# Redesigning a nanobody against an HTH HARE-type domain-containing protein

The starting design is a 123-residue nanobody that sits against an HTH HARE-type domain-containing protein from Phycisphaerales, mainly through its CDR2 and CDR3 loops.

Target sequence: MSRALVRVSYQDLVAEMRRRQRSVGALEAKRAKLLKQLRELDRTIKTLAGKGTGAPSARGGGRAKNAMTLTQALEKVLSNKTMTVTDAADAVKDAGYRTNSNNFRTQVNIALIKSGKFKRVGRGQYTVK

Starting design: QVKLEESGGGSVQAGGSLRLSCAASGHLDNLTGMGWFRQVPGKEREGVARIGRKYGYTWYADSVRDRFTISQDNAKNTVYLQMNSLKLEDTAIYYCTLEFKDEYIPGGYYDVWGQGTQVTVSS

Structure prediction before any mutation:
């Protein structure tokens, strides 16, 4: 069998690279659309599987609306208690503080250090002043 | 695959007490909290009380603070709402709500709602 040598101009190579880049973008957009549809379907399934439930909530997965600031939530959970940053982040969520942040632990750390309302009482542990 | 069994509603005179119960069963992975909302016909639903599953922190609407007490029995996956000193304005349909962390949306939440239990307070 003979080997066929394919001659590719620089322009042809650049055009192929650009086509692949556009194809990746299109696939990423399609993936995002399918993930959205999957989340909607899963919510419907969970609503139906929880027979005896009321209408689905409109709260969704968007940015949380809070009745109190992060600092106020931290004051509540750290009242007469000491916690690490990680435990305090979990505690404010348990207390109903809603967040969609992927860096929430960092936001808690900043609030503990900069608000002036908390003191460090051990290795990485905080409480209310 | 989540089931809710609500009980404890009914009619009572003002100043009286009722205790609502909600037992959850089925697929409870990612359950983060339990509580109640209420709705007066023709008005928006409002949150009444919530308890966090891990630490047990409670939240109450201002209108019910000091009159209502939420508690949980995690062994039975059951949440209770003790309603004391009931007022005419507490008349509503009370919905047990379960709060879940969304597996697919980072930081997302969704709720599962009960069928609702009528509470009627008369003078």
């Amino acid at each position: 069998m003979s080997r066929a040598l394919v001659r590719v101009s620089y322009q042809d190579l650049v055009a192929e690279m650009r086509r692949r880049q556009r194809s990746v973008g299109a696939l990423e957009a399609k993936r995002a659309k399918l993930l959205k549809q999957l989340r909607e379907l899963d919510r419907t399934i969970k609503t139906l599987a929880g027979k005896g439930t009321g209408a689905p909530s409109a709260r969704g997965g968007g940015r949380a609306k809070n009745a109190m600031t992060l600092t106020q939530a931290l004051e509540k959970v750290l009242s007469n208690k000491t916690m690490t940053v990680t435990d305090a982040a979990d505690a404010v969520k348990d207390a109903g503080y809603r967040t969609n942040s992927n860096n929430f632990r960092t936001q808690v750390n900043i609030a503990l250090i900069k608000s002036g309302k908390f003191k460090r009482v051990g290795r990485g542990q905080y409480t209310v002043k | 695959q989540v089931k809710l069994e609500e009980s404890g509603g009914g009619s009572v005179q003002a100043g009286g007490s009722l205790r609502l119960s909600c037992a959850a069963s089925g697929h409870l992975d990612n359950l983060t909290g339990m509580g109640w909302f209420r709705q007066v016909p023709g008005k928006e639903r409002e949150g009444v009380a919530r308890i966090g599953r891990k630490y047990g922190y409670t939240w109450y609407a201002d209108s019910v603070r000091d009159r209502f007490t939420i508690s949980q029995d995690n062994a039975k996956n059951t949440v209770y709402l003790q309603m004391n000193s009931l007022k005419l304005e507490d008349t509503a349909i009370y919905y047990c709500t379960l709060e879940f962390k969304d597996e697919y949306i980072p930081g997302g939440y969704y709720d599962v709602w009960g069928q609702g239990t009528q509470v009627t307070v008369s003078s």

Numbering is sequential along each chain, not by an antibody scheme. In CDR2, the backbone of binder residues 53 to 57 hydrogen-bonds to D94 on a target helix. In CDR3, binder E99 and Y109 meet R98 on a target loop. All structures and outcomes here are computed predictions, plausible but untested by experiment.

## 1. Y55W and Y57F

Binder Y55 rests against target D90, A91 and D94. Binder Y57 touches target V77, A91, D94 and A95, with hydrogen bonds to K81 and the V77 backbone. According to the prediction, these changes make the binder better at holding the target, and both are kept.

The pose shifts. W55 reaches target M83 and D87, while F57 gives up the side-chain hydrogen bonds but stays against V77, A91 and A95. A broader ring at 55 and a less polar one at 57 probably suit this partly hydrophobic surface, though neither is tested alone.

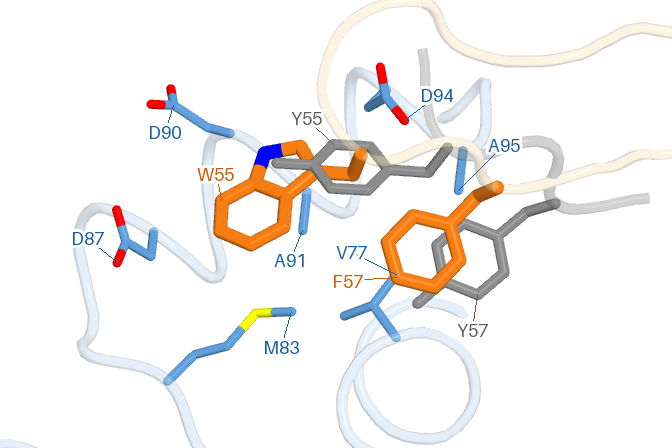
Y55W and Y57F near target V77, M83, A91 and D94, with old side chains gray, new ones orange and target residues blue. Each close-up shows one of several predicted models, with close polar atoms joined by dashes; only those that persist from model to model count as bonds in the text.

## 2. K54R and F57N

Binder K54 forms a salt bridge with target D90, and F57 covers target V77, A91 and A95. This mutant's affinity is estimated to be far lower than that of the best design so far, so it is dropped.

No reliable pose emerges. Arginine preserves the charge, which makes the small, polar asparagine facing a hydrophobic patch the likelier cause.

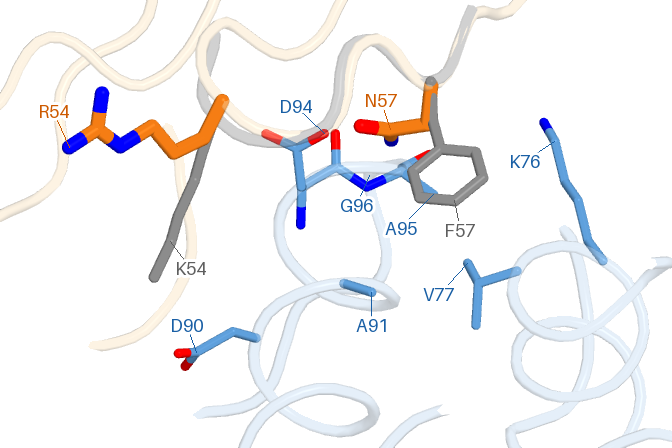
K54R and F57N laid onto the earlier pose, near target V77, D90, A91 and A95.

## 3. R50I and Y104D

Binder R50 hydrogen-bonds to the target's D94 backbone, close to the like-charged R98. In CDR3, Y104 now leans on target L35 and L38. With these changes included, the binder is expected to fall far short of the best design so far, and neither is kept.

Its placement is uncertain. Losing a hydrogen bond and putting a charge beside leucines may outweigh any relief from repulsion.

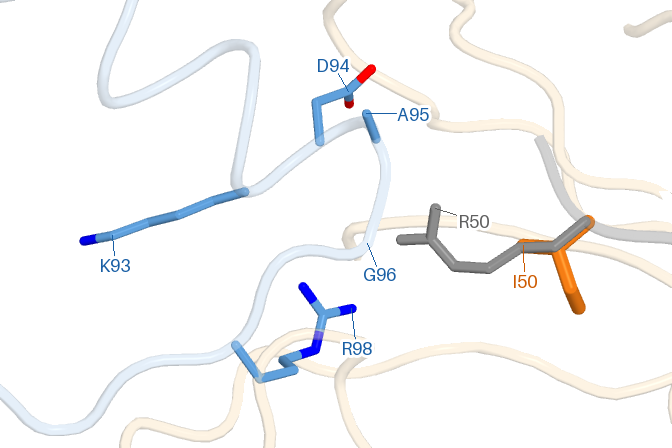
R50I laid onto the earlier pose, near target D94 and R98.

## 4. F57L and Y109I

Binder F57 lies on the target's V77, A91 and A95 patch, and Y109 lies against target R98. Predicted affinity after these changes: greatly reduced. Both are discarded.

The model cannot place this mutant reliably. Branched side chains may be poor substitutes for flat rings, which cover more surface and can stack against arginine.

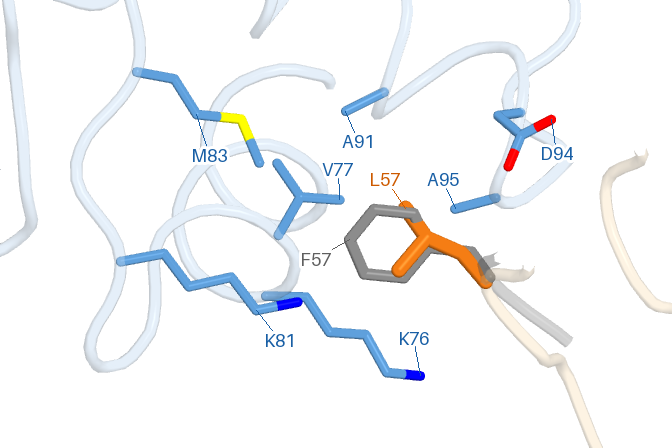
F57L beside target V77, A91, D94 and A95.

## 5. W55S and F57Y

Binder W55 spans target M83, D87, A91 and D94, next to the patch under F57. In this binder, the pair sharply reduces computed binding and is set aside.

There is no dependable pose to inspect. Since the starting design accommodates tyrosine at 57, suspicion falls mainly on replacing the large tryptophan with serine.

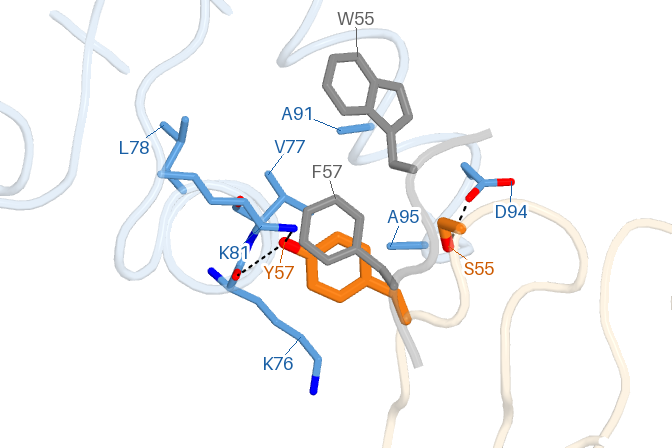
W55S and F57Y near target V77, K81, A91 and D94.

## 6. G52Y and Y109W

Binder G52, in CDR2, only grazes target D94, while Y109 contacts target R98. According to the prediction, these changes make the binder much worse at holding the target, so neither stays.

The binding arrangement is unresolved. Both changes add bulk, and a tyrosine at 52 could crowd the loop that cradles target D94.

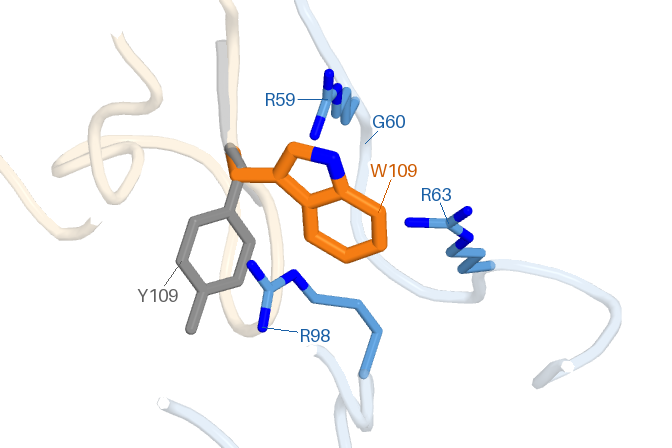
Y109W laid onto the earlier pose, near target R59, R63 and R98.

## 7. E99K and Y110V

Binder E99 forms a salt bridge with target R98, while Y110, also in CDR3, now has no lasting contact. The mutant's affinity is estimated to be far below that of the best design so far, and it is dropped.

No trustworthy pose results. Lysine may be repelled by the target's arginines, and valine may alter the shape of CDR3.

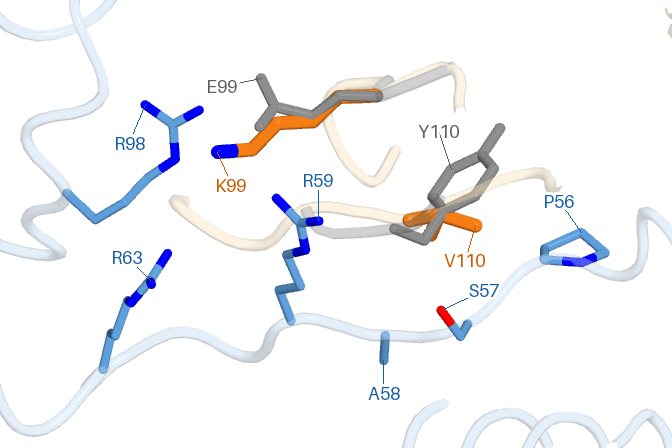
E99K and Y110V laid onto the earlier pose, near target R59, R63 and R98.

## 8. W59N and E103R

Neither binder W59 in CDR2 nor E103 in CDR3 touches the target consistently. With both changes included, the binder is expected to outbind the best design so far, and both carry forward.

The pose shifts, and N59 hydrogen-bonds to the backbone of target A95, plausibly extending the grip of CDR2. R103 has no regular partner here, so the contacts do not explain any contribution from it.

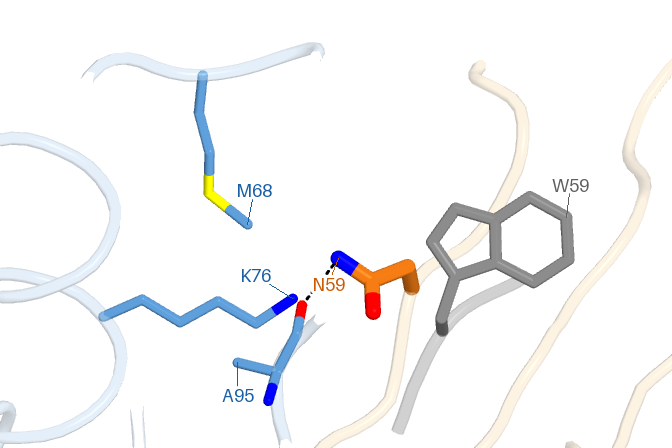
W59N near target M68, K76 and A95.

## 9. E99Y and Y104D

Binder E99 now pairs with both target R63 and R98, while Y104 has no persistent contact. Modelled affinity after these changes: much reduced. The mutant is discarded.

The binder moves, and neither new residue engages the target steadily. Losing both salt bridges with nothing in exchange may be the cost, though aspartate at 104 could also contribute.

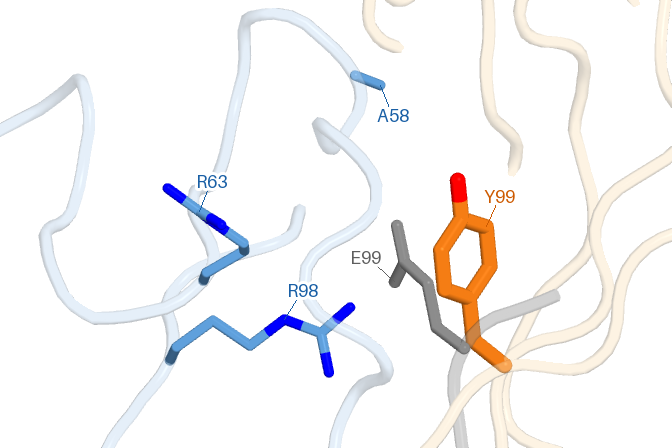
E99Y near target A58, R63 and R98.

## 10. Y104R and G107S

Binder Y104 still lacks a steady partner, and G107 only brushes target T99 and N100. In this binder, the two CDR3 changes boost predicted binding and are kept.

The new residues add no contacts themselves, but the pose shifts. Binder K101 hydrogen-bonds to the target's T99 backbone, the P106 backbone bonds to target N100, and Y109 meets T99. Binder E99 loses its bridge to target R98. The benefit is probably indirect, through a reseated CDR3.

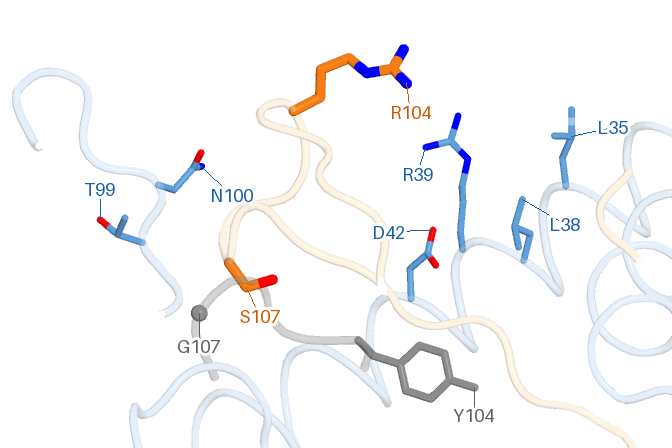
Y104R and G107S with target L35, L38, T99 and N100.

## 11. N59Y and R103G

Binder N59 bonds to the target's A95 backbone, and R103 now hydrogen-bonds to target N100 and N102. According to the prediction, these changes leave the binder far worse at holding the target, and neither is retained.

The model finds no convincing placement. Tyrosine may be too large to reproduce the asparagine's bond, while glycine removes the arginine's side-chain bonds and may loosen CDR3.

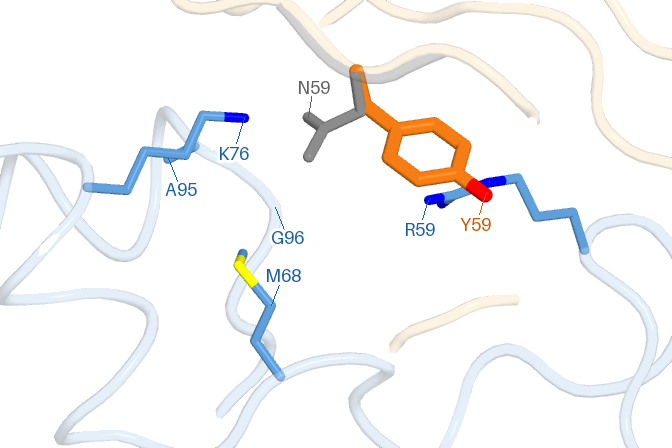
N59Y laid onto the earlier pose, near target M68, K76 and A95.

## 12. F57L and R103E

Binder F57 contacts target V77, A91, D94 and A95, while R103 holds target N100 and N102. This mutant's affinity is estimated to be much lower than that of the best design so far, so it is dropped.

In the shifted pose, L57 misses target V77 and E103 hardly reaches N100. Binder T58 and E99 also lose their links to target K76 and R63, respectively. Both loops seem to suffer, and leucine's shorter reach would also fit mutant 4.

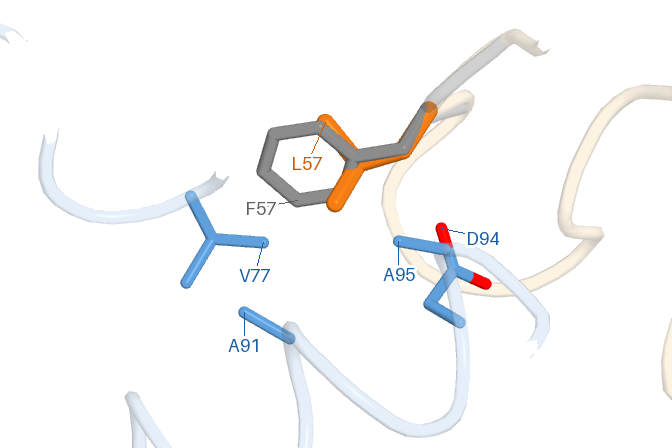
F57L near target V77, A91, D94 and A95, with the old binder laid onto the new pose.

## 13. K54L and S107A

Binder K54 lies against target D90 in a salt bridge, and S107 skims target T99 and N100. With these changes included, the binder is predicted to trail the best design so far by a wide margin. Neither is kept.

The pose shifts, and A107 gains a backbone hydrogen bond to target R98. L54 keeps only its backbone bond to target D94, and binder E99 parts from target R63. Losing the charge pair with D90 is a likely cause, though it is not isolated.

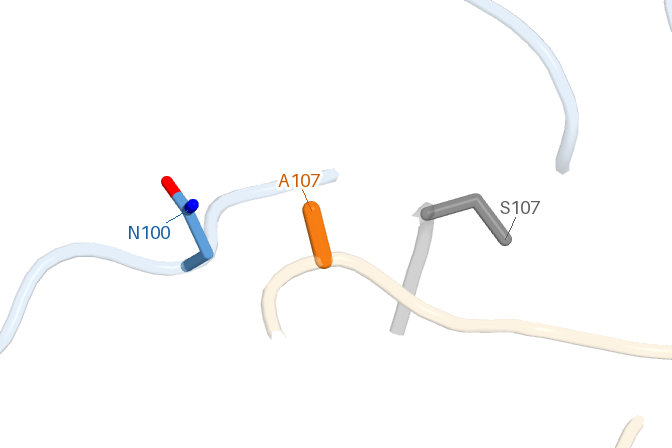
S107A near target N100, with the old binder laid onto the new pose.

## 14. K101R and I105Y

In CDR3, binder K101 hydrogen-bonds to target N100 and the T99 backbone, while the I105 backbone bonds to N100. Predicted affinity after these changes: improved. Both carry forward.

R101 keeps only the T99 bond, and Y105 keeps the backbone bond. As the pose shifts, binder R103 settles against target N100, while binder E99, P106 and Y109 lose contacts with target R63, N100 and T99, respectively. These exchanges do not clearly explain the gain.

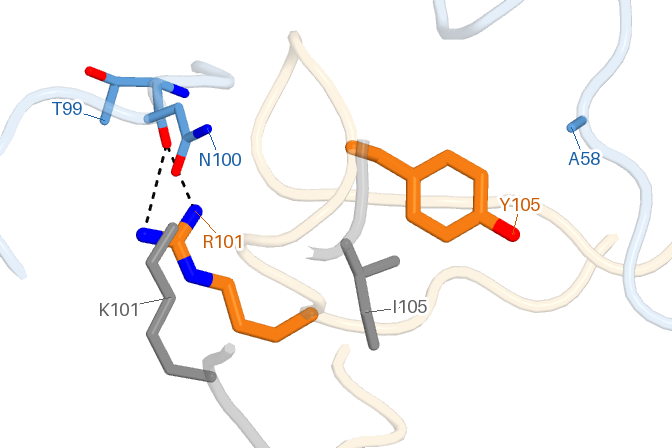
K101R and I105Y near target A58, T99 and N100.

## 15. G52S and S107W

Binder G52 makes glancing contact with target D94, and S107 now shares a backbone-to-backbone hydrogen bond with target T99. In this binder, the changes greatly reduce modelled binding and are discarded.

No clear pose emerges. As in mutant 6, a side chain at 52 may disturb CDR2, and tryptophan may not fit where the two backbones meet.

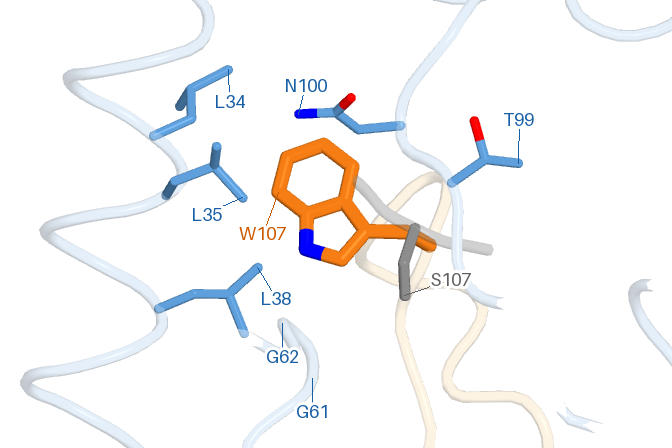
S107W with target L35, G61, T99 and N100.

## The final design and what the target favors

Mutant 14 is the best design overall, predicted to bind far better than the start. It carries Y55W, Y57F, W59N, K101R, E103R, Y104R, I105Y and G107S.

Final sequence: QVKLEESGGGSVQAGGSLRLSCAASGHLDNLTGMGWFRQVPGKEREGVARIGRKWGFTNYADSVRDRFTISQDNAKNTVYLQMNSLKLEDTAIYYCTLEFRDRRYPSGYYDVWGQGTQVTVSS

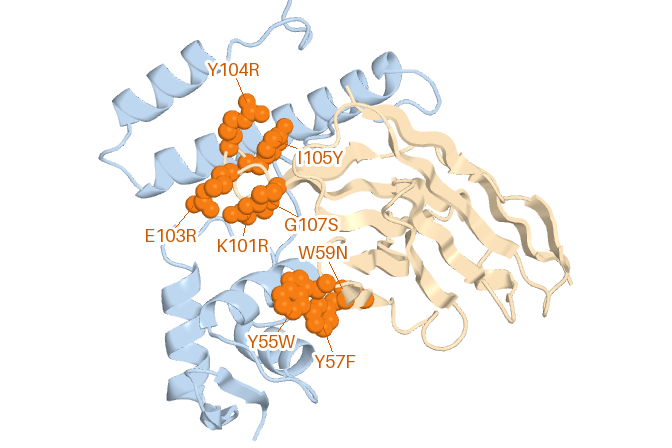
The whole final complex, with the target pale blue, the binder pale orange and side chains that differ from the start as orange spheres.

Every mutant pairs two changes, so preferences at single positions are inferences. In CDR2, the predictions favor a backbone wrapped around target D94, with glycine at 52 and lysine at 54 facing target D90. They also favor tryptophan at 55 and phenylalanine at 57 over target M83, V77, A91 and A95, and asparagine at 59 to bond with the A95 backbone.

In CDR3, they favor arginines at 101 and 103 hydrogen-bonding to target T99, N100 and N102, a small serine at 107, and tyrosine at 109 against target R98. Binder D111, never varied, supplies the final salt bridges to target R63 and R98. The predictions argue against side chains at 52, losing the charge at 54, removing the rings at 55, 57 or 109, lysine or tyrosine at 99, acids at 103 or 104, and bulk at 107.